Substitutions in a minibinder against the copper-sensing repressor CsoR

Target sequence, CsoR from Pseudomonadota: MTVLTDADARTEVLNRLRRAEGQIRGVQRMIEEGESCLKIGQQFSAVRKALDSTYLRMTMCFMEQELENCLQPDESQKANMETMLKDMETLLARMG

Starting binder sequence, 64 residues: RSALEIIASLRDLLVGEKRGRLARLRRKADESGDDDDIEEAERFAPDLPELAEMFAGLADFFAS

This is the structural model for those sequences.
Amino acid sequence: MTVLTDADARTEVLNRLRRAEGQIRGVQRMIEEGESCLKIGQQFSAVRKALDSTYLRMTMCFMEQELENCLQPDESQKANMETMLKDMETLLARMG
Amino acid sequence: RSALEIIASLRDLLVGEKRGRLARLRRKADESGDDDDIEEAERFAPDLPELAEMFAGLADFFAS
Repeated sequence: MTVLTDADARTEVLNRLRRAEGQIRGVQRMIEEGESCLKIGQQFSAVRKALDSTYLRMTMCFMEQELENCLQPDESQKANMETMLKDMETLLARMG
Repeated sequence: RSALEIIASLRDLLVGEKRGRLARLRRKADESGDDDDIEEAERFAPDLPELAEMFAGLADFFAS
């Protein structure tokens, strides 16, 4: 079982989760205050997108870590791998 | 696990998720007939083979 060990990646994912948590609290307040269904739905959609983005980031970080552990790439191979994974993450983010 | 197995597992996971999404977008367009829904599915569809090609490129880079 592999755990996310890169401190920068862990911090980034946790920060995104904290932001999403705040957005969820915002939706709760809108419901309590009687905001329109349209506004609540728009905010809820933003929460879903934030969570999807976080899931993608986490999945890509796990993949990079697994490949690094398996291959132990040198600096050039690591840079190439990072570029390929970044391009892949960009496409996945566009696809939603 | 080998690098190729790691890449194949993630390809199957991520391509599978996006293939499912395309199927849902197509069903929505078929059921609604709405031009916006049809366009959404059409914009999404070419990204799927592009994603599969990116996984193939990654596998080729690390072939051993």

The site is a largely hydrophobic, helical surface running from Y55 to G96 of the target. Binder helix 1 lies along target T59, M63, E66, L67, C70 and L71 and reaches the terminal G96. Binder helix 2 covers target M81, M84, M88, L91, L92 and M95, and its D47 and E50 form salt bridges with target R94.

All structures and binding effects here come from computation rather than measurement. Each variant is built on and compared with the baseline, the best design up to that point.

1. The I6Y+L51W substitutions are predicted to compromise affinity for the target severely. In the baseline, binder I6 rests against target E66, L67 and C70, and binder L51 against L91, L92 and M95. The variant cannot be placed reliably on the target. Both aromatic replacements may crowd the interface, but their effects cannot be separated here.

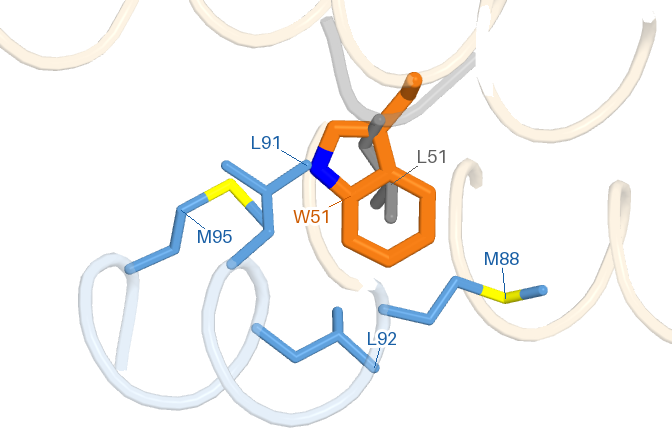
Binder L51W, with the old side chain in gray, the new one in orange, and target M88, L91, L92 and M95 in blue. Only one of the repeated predictions is pictured each time, with dashes for its possible hydrogen bonds; a bond that most other predictions lack is treated as absent in the text.

2. The prediction for E50D+G57I is strongly affinity-reducing. Binder E50 lies against target L91 and pairs with R94, while G57, also on helix 2, only grazes target M84. No dependable bound structure emerges. Aspartate shortens the reach of the charge and isoleucine adds bulk where there was no side chain, so either could be responsible.

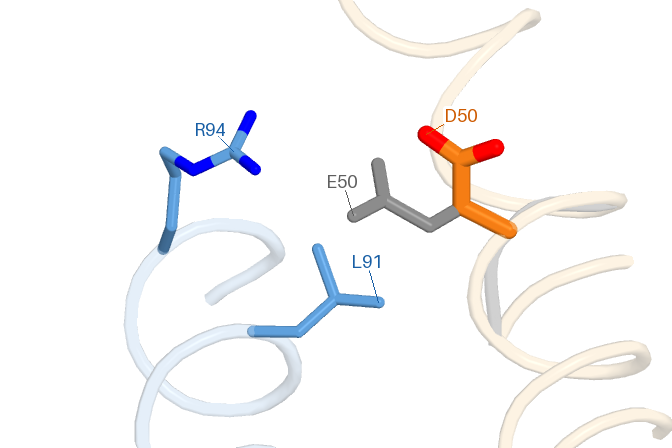
Binder E50D beside target L91 and R94.

3. K18T in the binder greatly weakens predicted binding. K18, on helix 1, stretches across target L92 and M95 and hydrogen-bonds to the backbone of G96. The variant's position on the target is uncertain, but a short, branched threonine probably cannot span that distance.

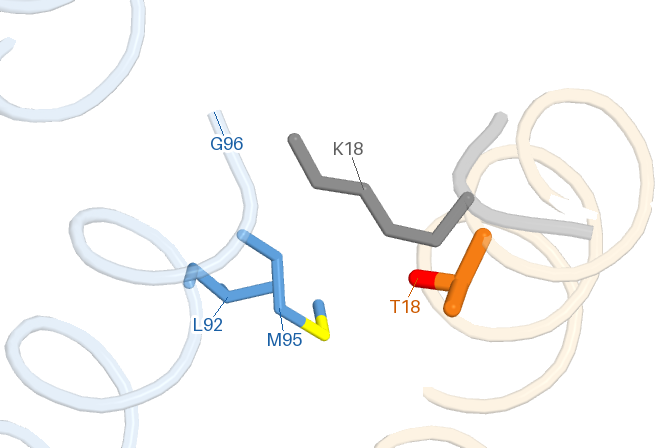
Binder K18T with target L92, M95 and G96.

4. Relative to the baseline, L51Y makes the modelled interaction far weaker. The leucine on helix 2 nestles among target L91, L92 and M95, whereas the tyrosine variant has no convincing fit. A large ring with a polar hydroxyl seems ill suited to this nonpolar patch.

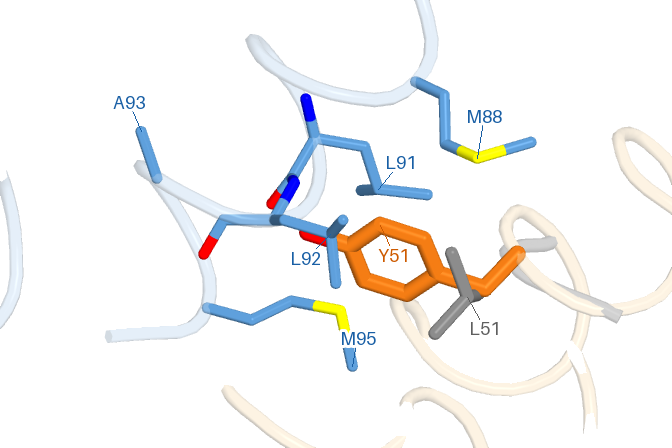
Binder L51Y, laid onto the baseline's pose, with target M88, L91, L92, A93 and M95.

5. The M54S variant is expected to bind less tightly than the baseline. Binder M54, on helix 2, packs against target D87, M88 and L91. Serine loses D87 and only brushes the other two, which suggests that a small polar side chain leaves useful hydrophobic surface uncovered.

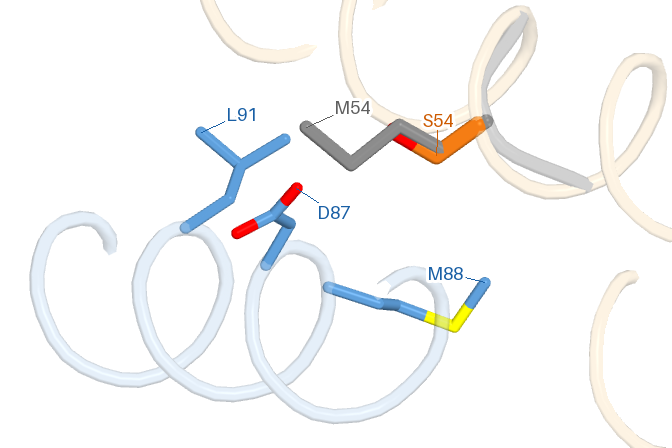
Binder M54S facing target D87, M88 and L91.

6. The M54V substitution sharply compromises predicted affinity. Methionine's contacts with target D87, M88 and L91 give way to an unreliable model of the complex. Valine is nonpolar, but it is short, branches next to the backbone and is less favorable in a helix, which may be why it fares worse than serine.

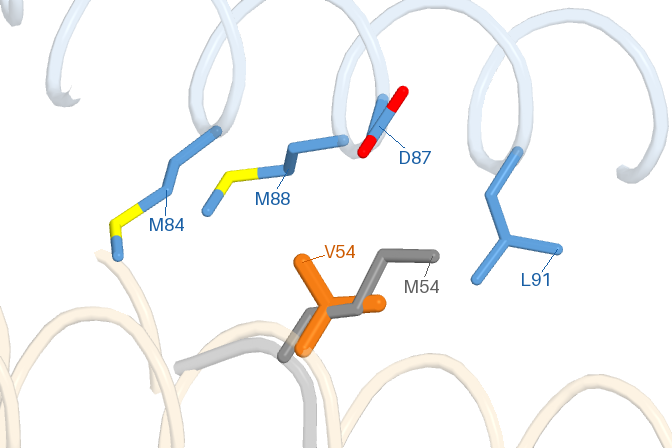
Binder M54V with target M84, D87, M88 and L91.

7. The prediction for L14H is affinity-enhancing. On helix 1, leucine contacts target T59, while histidine lies against M63. Binder L10 picks up target L67 and binder L51 picks up M88, although binder I6 loses L67 and K18 loses its hydrogen bond to G96. The gain may reflect a resettling of the interface, as no single contact explains it. L14H enters the baseline.

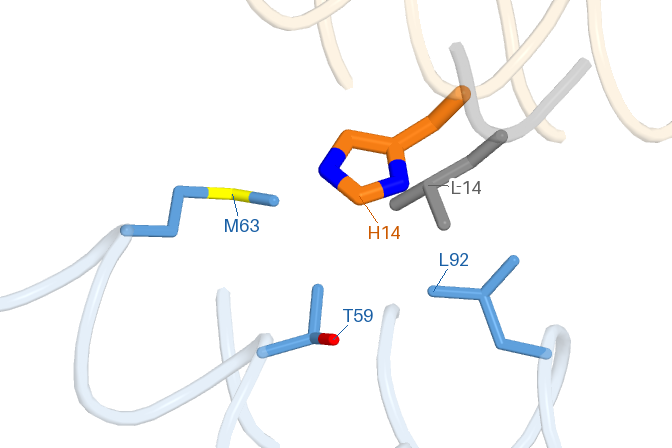
Binder L14H among target T59, M63 and L92.

8. F61W in the binder greatly weakens computed binding. F61, near the end of helix 2, sits against target Q77, N80 and M84. With tryptophan there is no trustworthy placement, perhaps because the fused rings need more room than this spot offers.

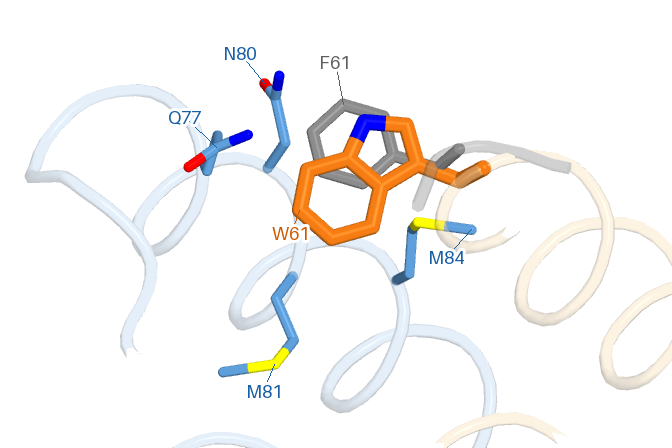
Binder F61W beside target Q77, N80, M81 and M84.

9. Relative to the baseline, L10D makes the predicted interaction far weaker. Binder L10, on helix 1, meets target M63 and L67, and the variant finds no well-defined binding position. Burying a carboxylate against these nonpolar side chains would probably strip its water without supplying a partner.

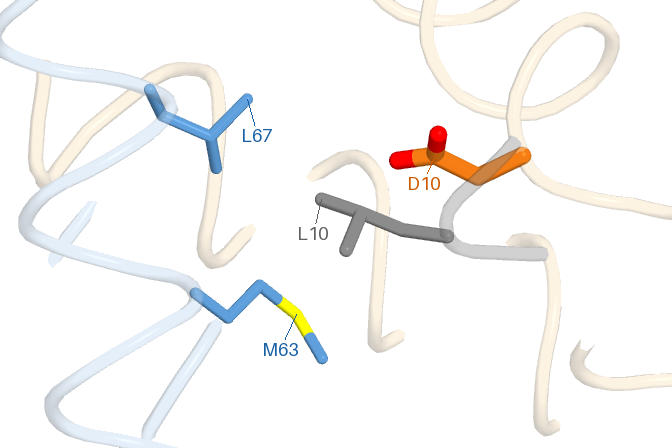
Binder L10D, laid onto the baseline's pose, with target M63 and L67.

10. The R21F+F44L variant is expected to bind much less tightly than the baseline. Binder R21 hydrogen-bonds to the backbone of target M95 and G96, and binder F44 leans on M95. The new complex is too uncertain to read. Phenylalanine cannot donate those hydrogen bonds and leucine offers less surface than a ring, but neither change is tested alone.

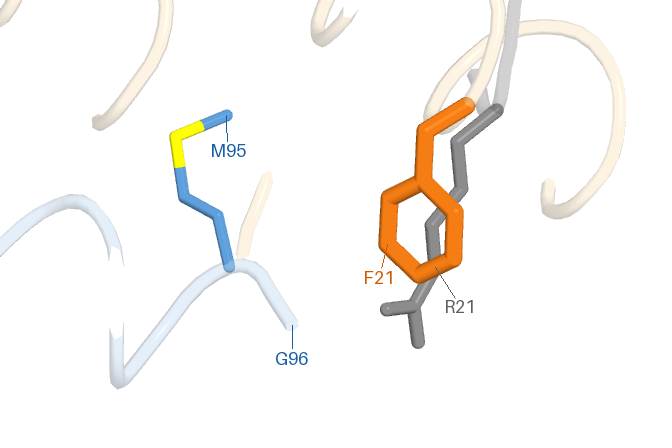
Binder R21F near target M95 and G96.

11. The A3M+E50V substitutions heavily compromise modelled affinity. Binder A3 touches target L71, while binder E50 engages L91 and R94. The variant has no reliable bound arrangement. Methionine may be too large at position 3, or valine may suit position 50 poorly through its branching and lack of charge.

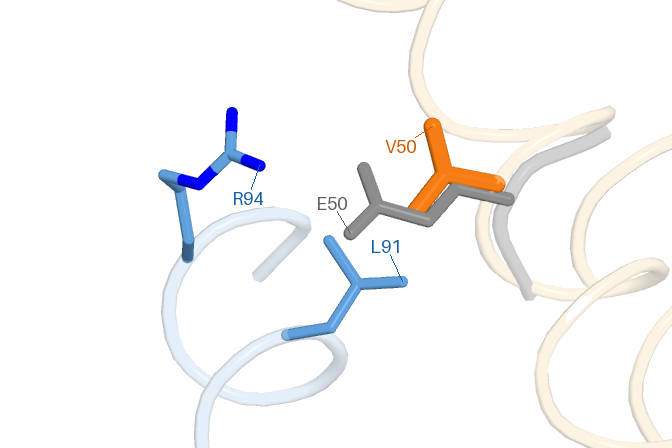
Binder E50V with target L91 and R94.

12. The prediction for L48Y is strongly affinity-reducing. Leucine and tyrosine alike only skim target M95 from helix 2, so local contacts do not explain the drop. Elsewhere, binder L10, H14 and L51 lose target L67, M63 and M88 respectively, while binder I6 gains M63 and L67, and I7 gains M63. The ring may act indirectly by shifting the helices.

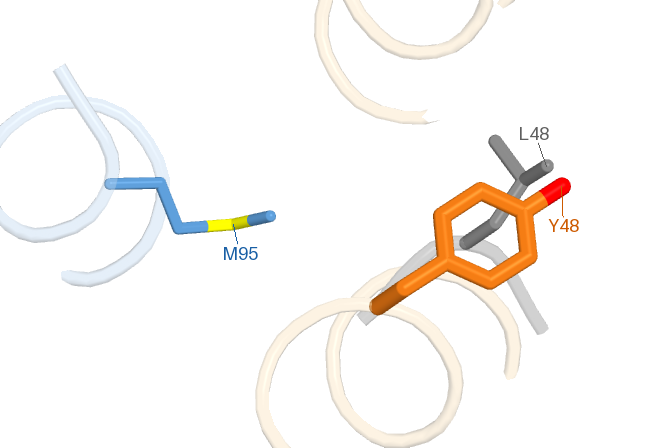
Binder L48Y next to target M95.

13. M54L in the binder greatly weakens predicted binding. Methionine spans target D87, M88 and L91, whereas the leucine variant cannot be positioned with confidence. Since the two are similar in size and hydrophobicity, this position appears to need methionine's flexible, unbranched reach, in keeping with the serine and valine results.

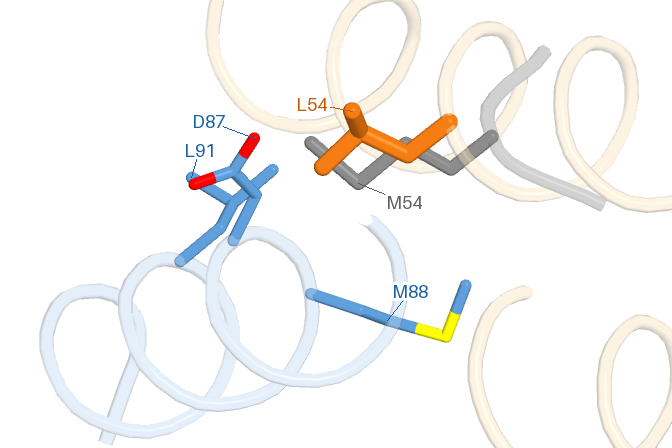
Binder M54L opposite target D87, M88 and L91.

14. Relative to the baseline, L10Y makes the computed interaction far stronger. Leucine touches target M63 and L67, while tyrosine covers T59, F62, M63 and E66 and hydrogen-bonds to E66. Binder H14 trades its M63 contact for a hydrogen bond to target T59, binder L13 gains T59, and binder L51 loses M88. The ring plausibly supplies broad packing while delivering a polar tip to the glutamate. L10Y is carried forward.

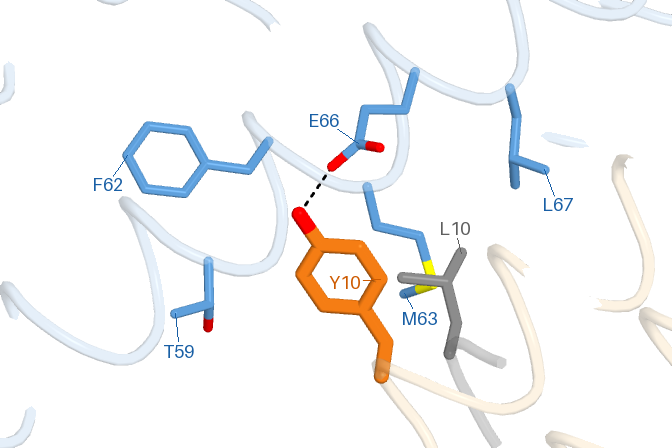
Binder L10Y with target T59, F62, M63, E66 and L67.

15. The R21K+F62A variant is expected to bind more tightly than the baseline. Binder K21 keeps the hydrogen bond to the target M95 backbone but gives up packing against G96. Binder A62 retains target L71 and loses M81, which binder F61 now reaches. Binder L58 gains target L67 and L85, while L13 loses T59. Removing the ring may let helix 2 settle closer, though neither substitution can be credited alone. Both join the baseline.

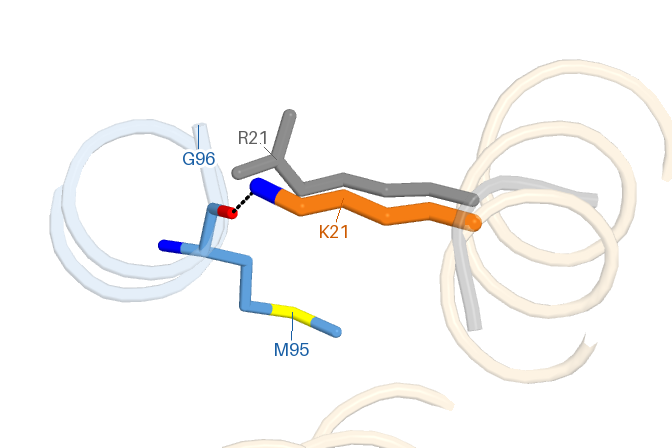
Binder R21K beside target M95 and G96.

16. The L51I substitution leaves predicted affinity about the same. Isoleucine keeps target L91, L92 and M95 and adds M88, which binder L58 also gains, but the salt bridge from binder E50 to target R94 disappears. These changes may offset one another. The baseline keeps L51.

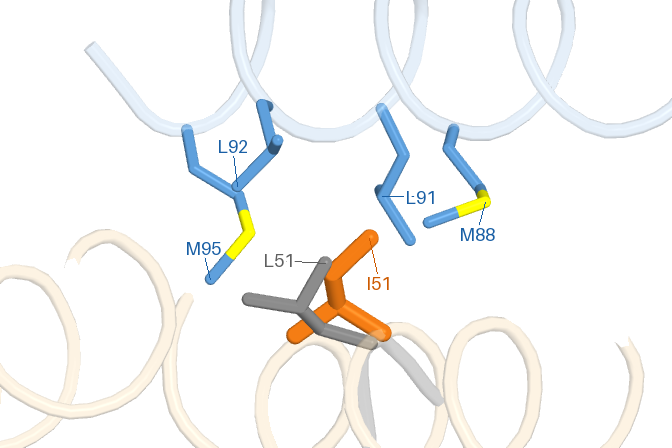
Binder L51I among target M88, L91, L92 and M95.

17. The prediction for Y10L+K18R is affinity-reducing. Binder L10 holds only target M63, losing T59, F62 and E66. Binder R18 still lies across target L92 and M95, with its backbone hydrogen bond moving from G96 to L92. Binder R1 also loses a salt bridge to target E66, and I6 loses L67 and C70. Given variant 14, removing the tyrosine is the likelier cause, though K18R is not tested alone. Neither is kept.

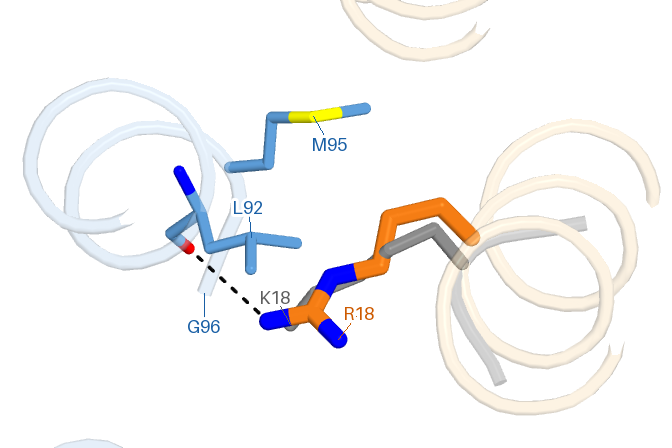
Binder K18R with target L92, M95 and G96.

The best design of the series carries L10Y+L14H+R21K+F62A. It ranks far above the start, and its interface is predicted with confidence.

Final binder sequence: RSALEIIASYRDLHVGEKRGKLARLRRKADESGDDDDIEEAERFAPDLPELAEMFAGLADFAAS

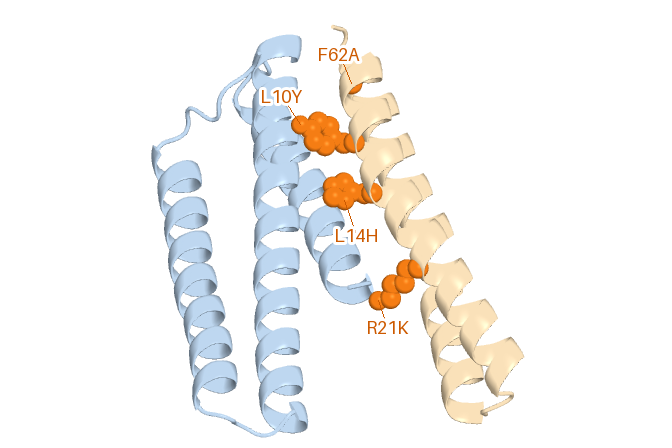
The whole final complex, with the target in pale blue, the binder in pale orange and the side chains that differ from the start as orange spheres.

The predictions favor a closely fitted hydrophobic core with polar contacts around it. On binder helix 1, tyrosine at position 10 gives the clearest gain, packing across target T59, F62 and M63 and bonding to E66. Histidine is preferred to leucine at position 14, and binder I6 and I7 cover target L67. Long, basic side chains at positions 18 and 21 reach the backbone at the target's C-terminus.

On binder helix 2, the predictions favor leucine or isoleucine at 51, methionine at 54 and phenylalanine at 61, which together with F55 and L58 cover the target's methionine-rich surface. Alanine at 62 is favored in combination with K21. Binder D47 and E50 pair with target R94, although the value of those salt bridges is never isolated.

The changes to avoid, by these predictions, are aspartate at binder position 10, threonine at 18, larger aromatics at 48, 51 and 61, and short or branched replacements for M54.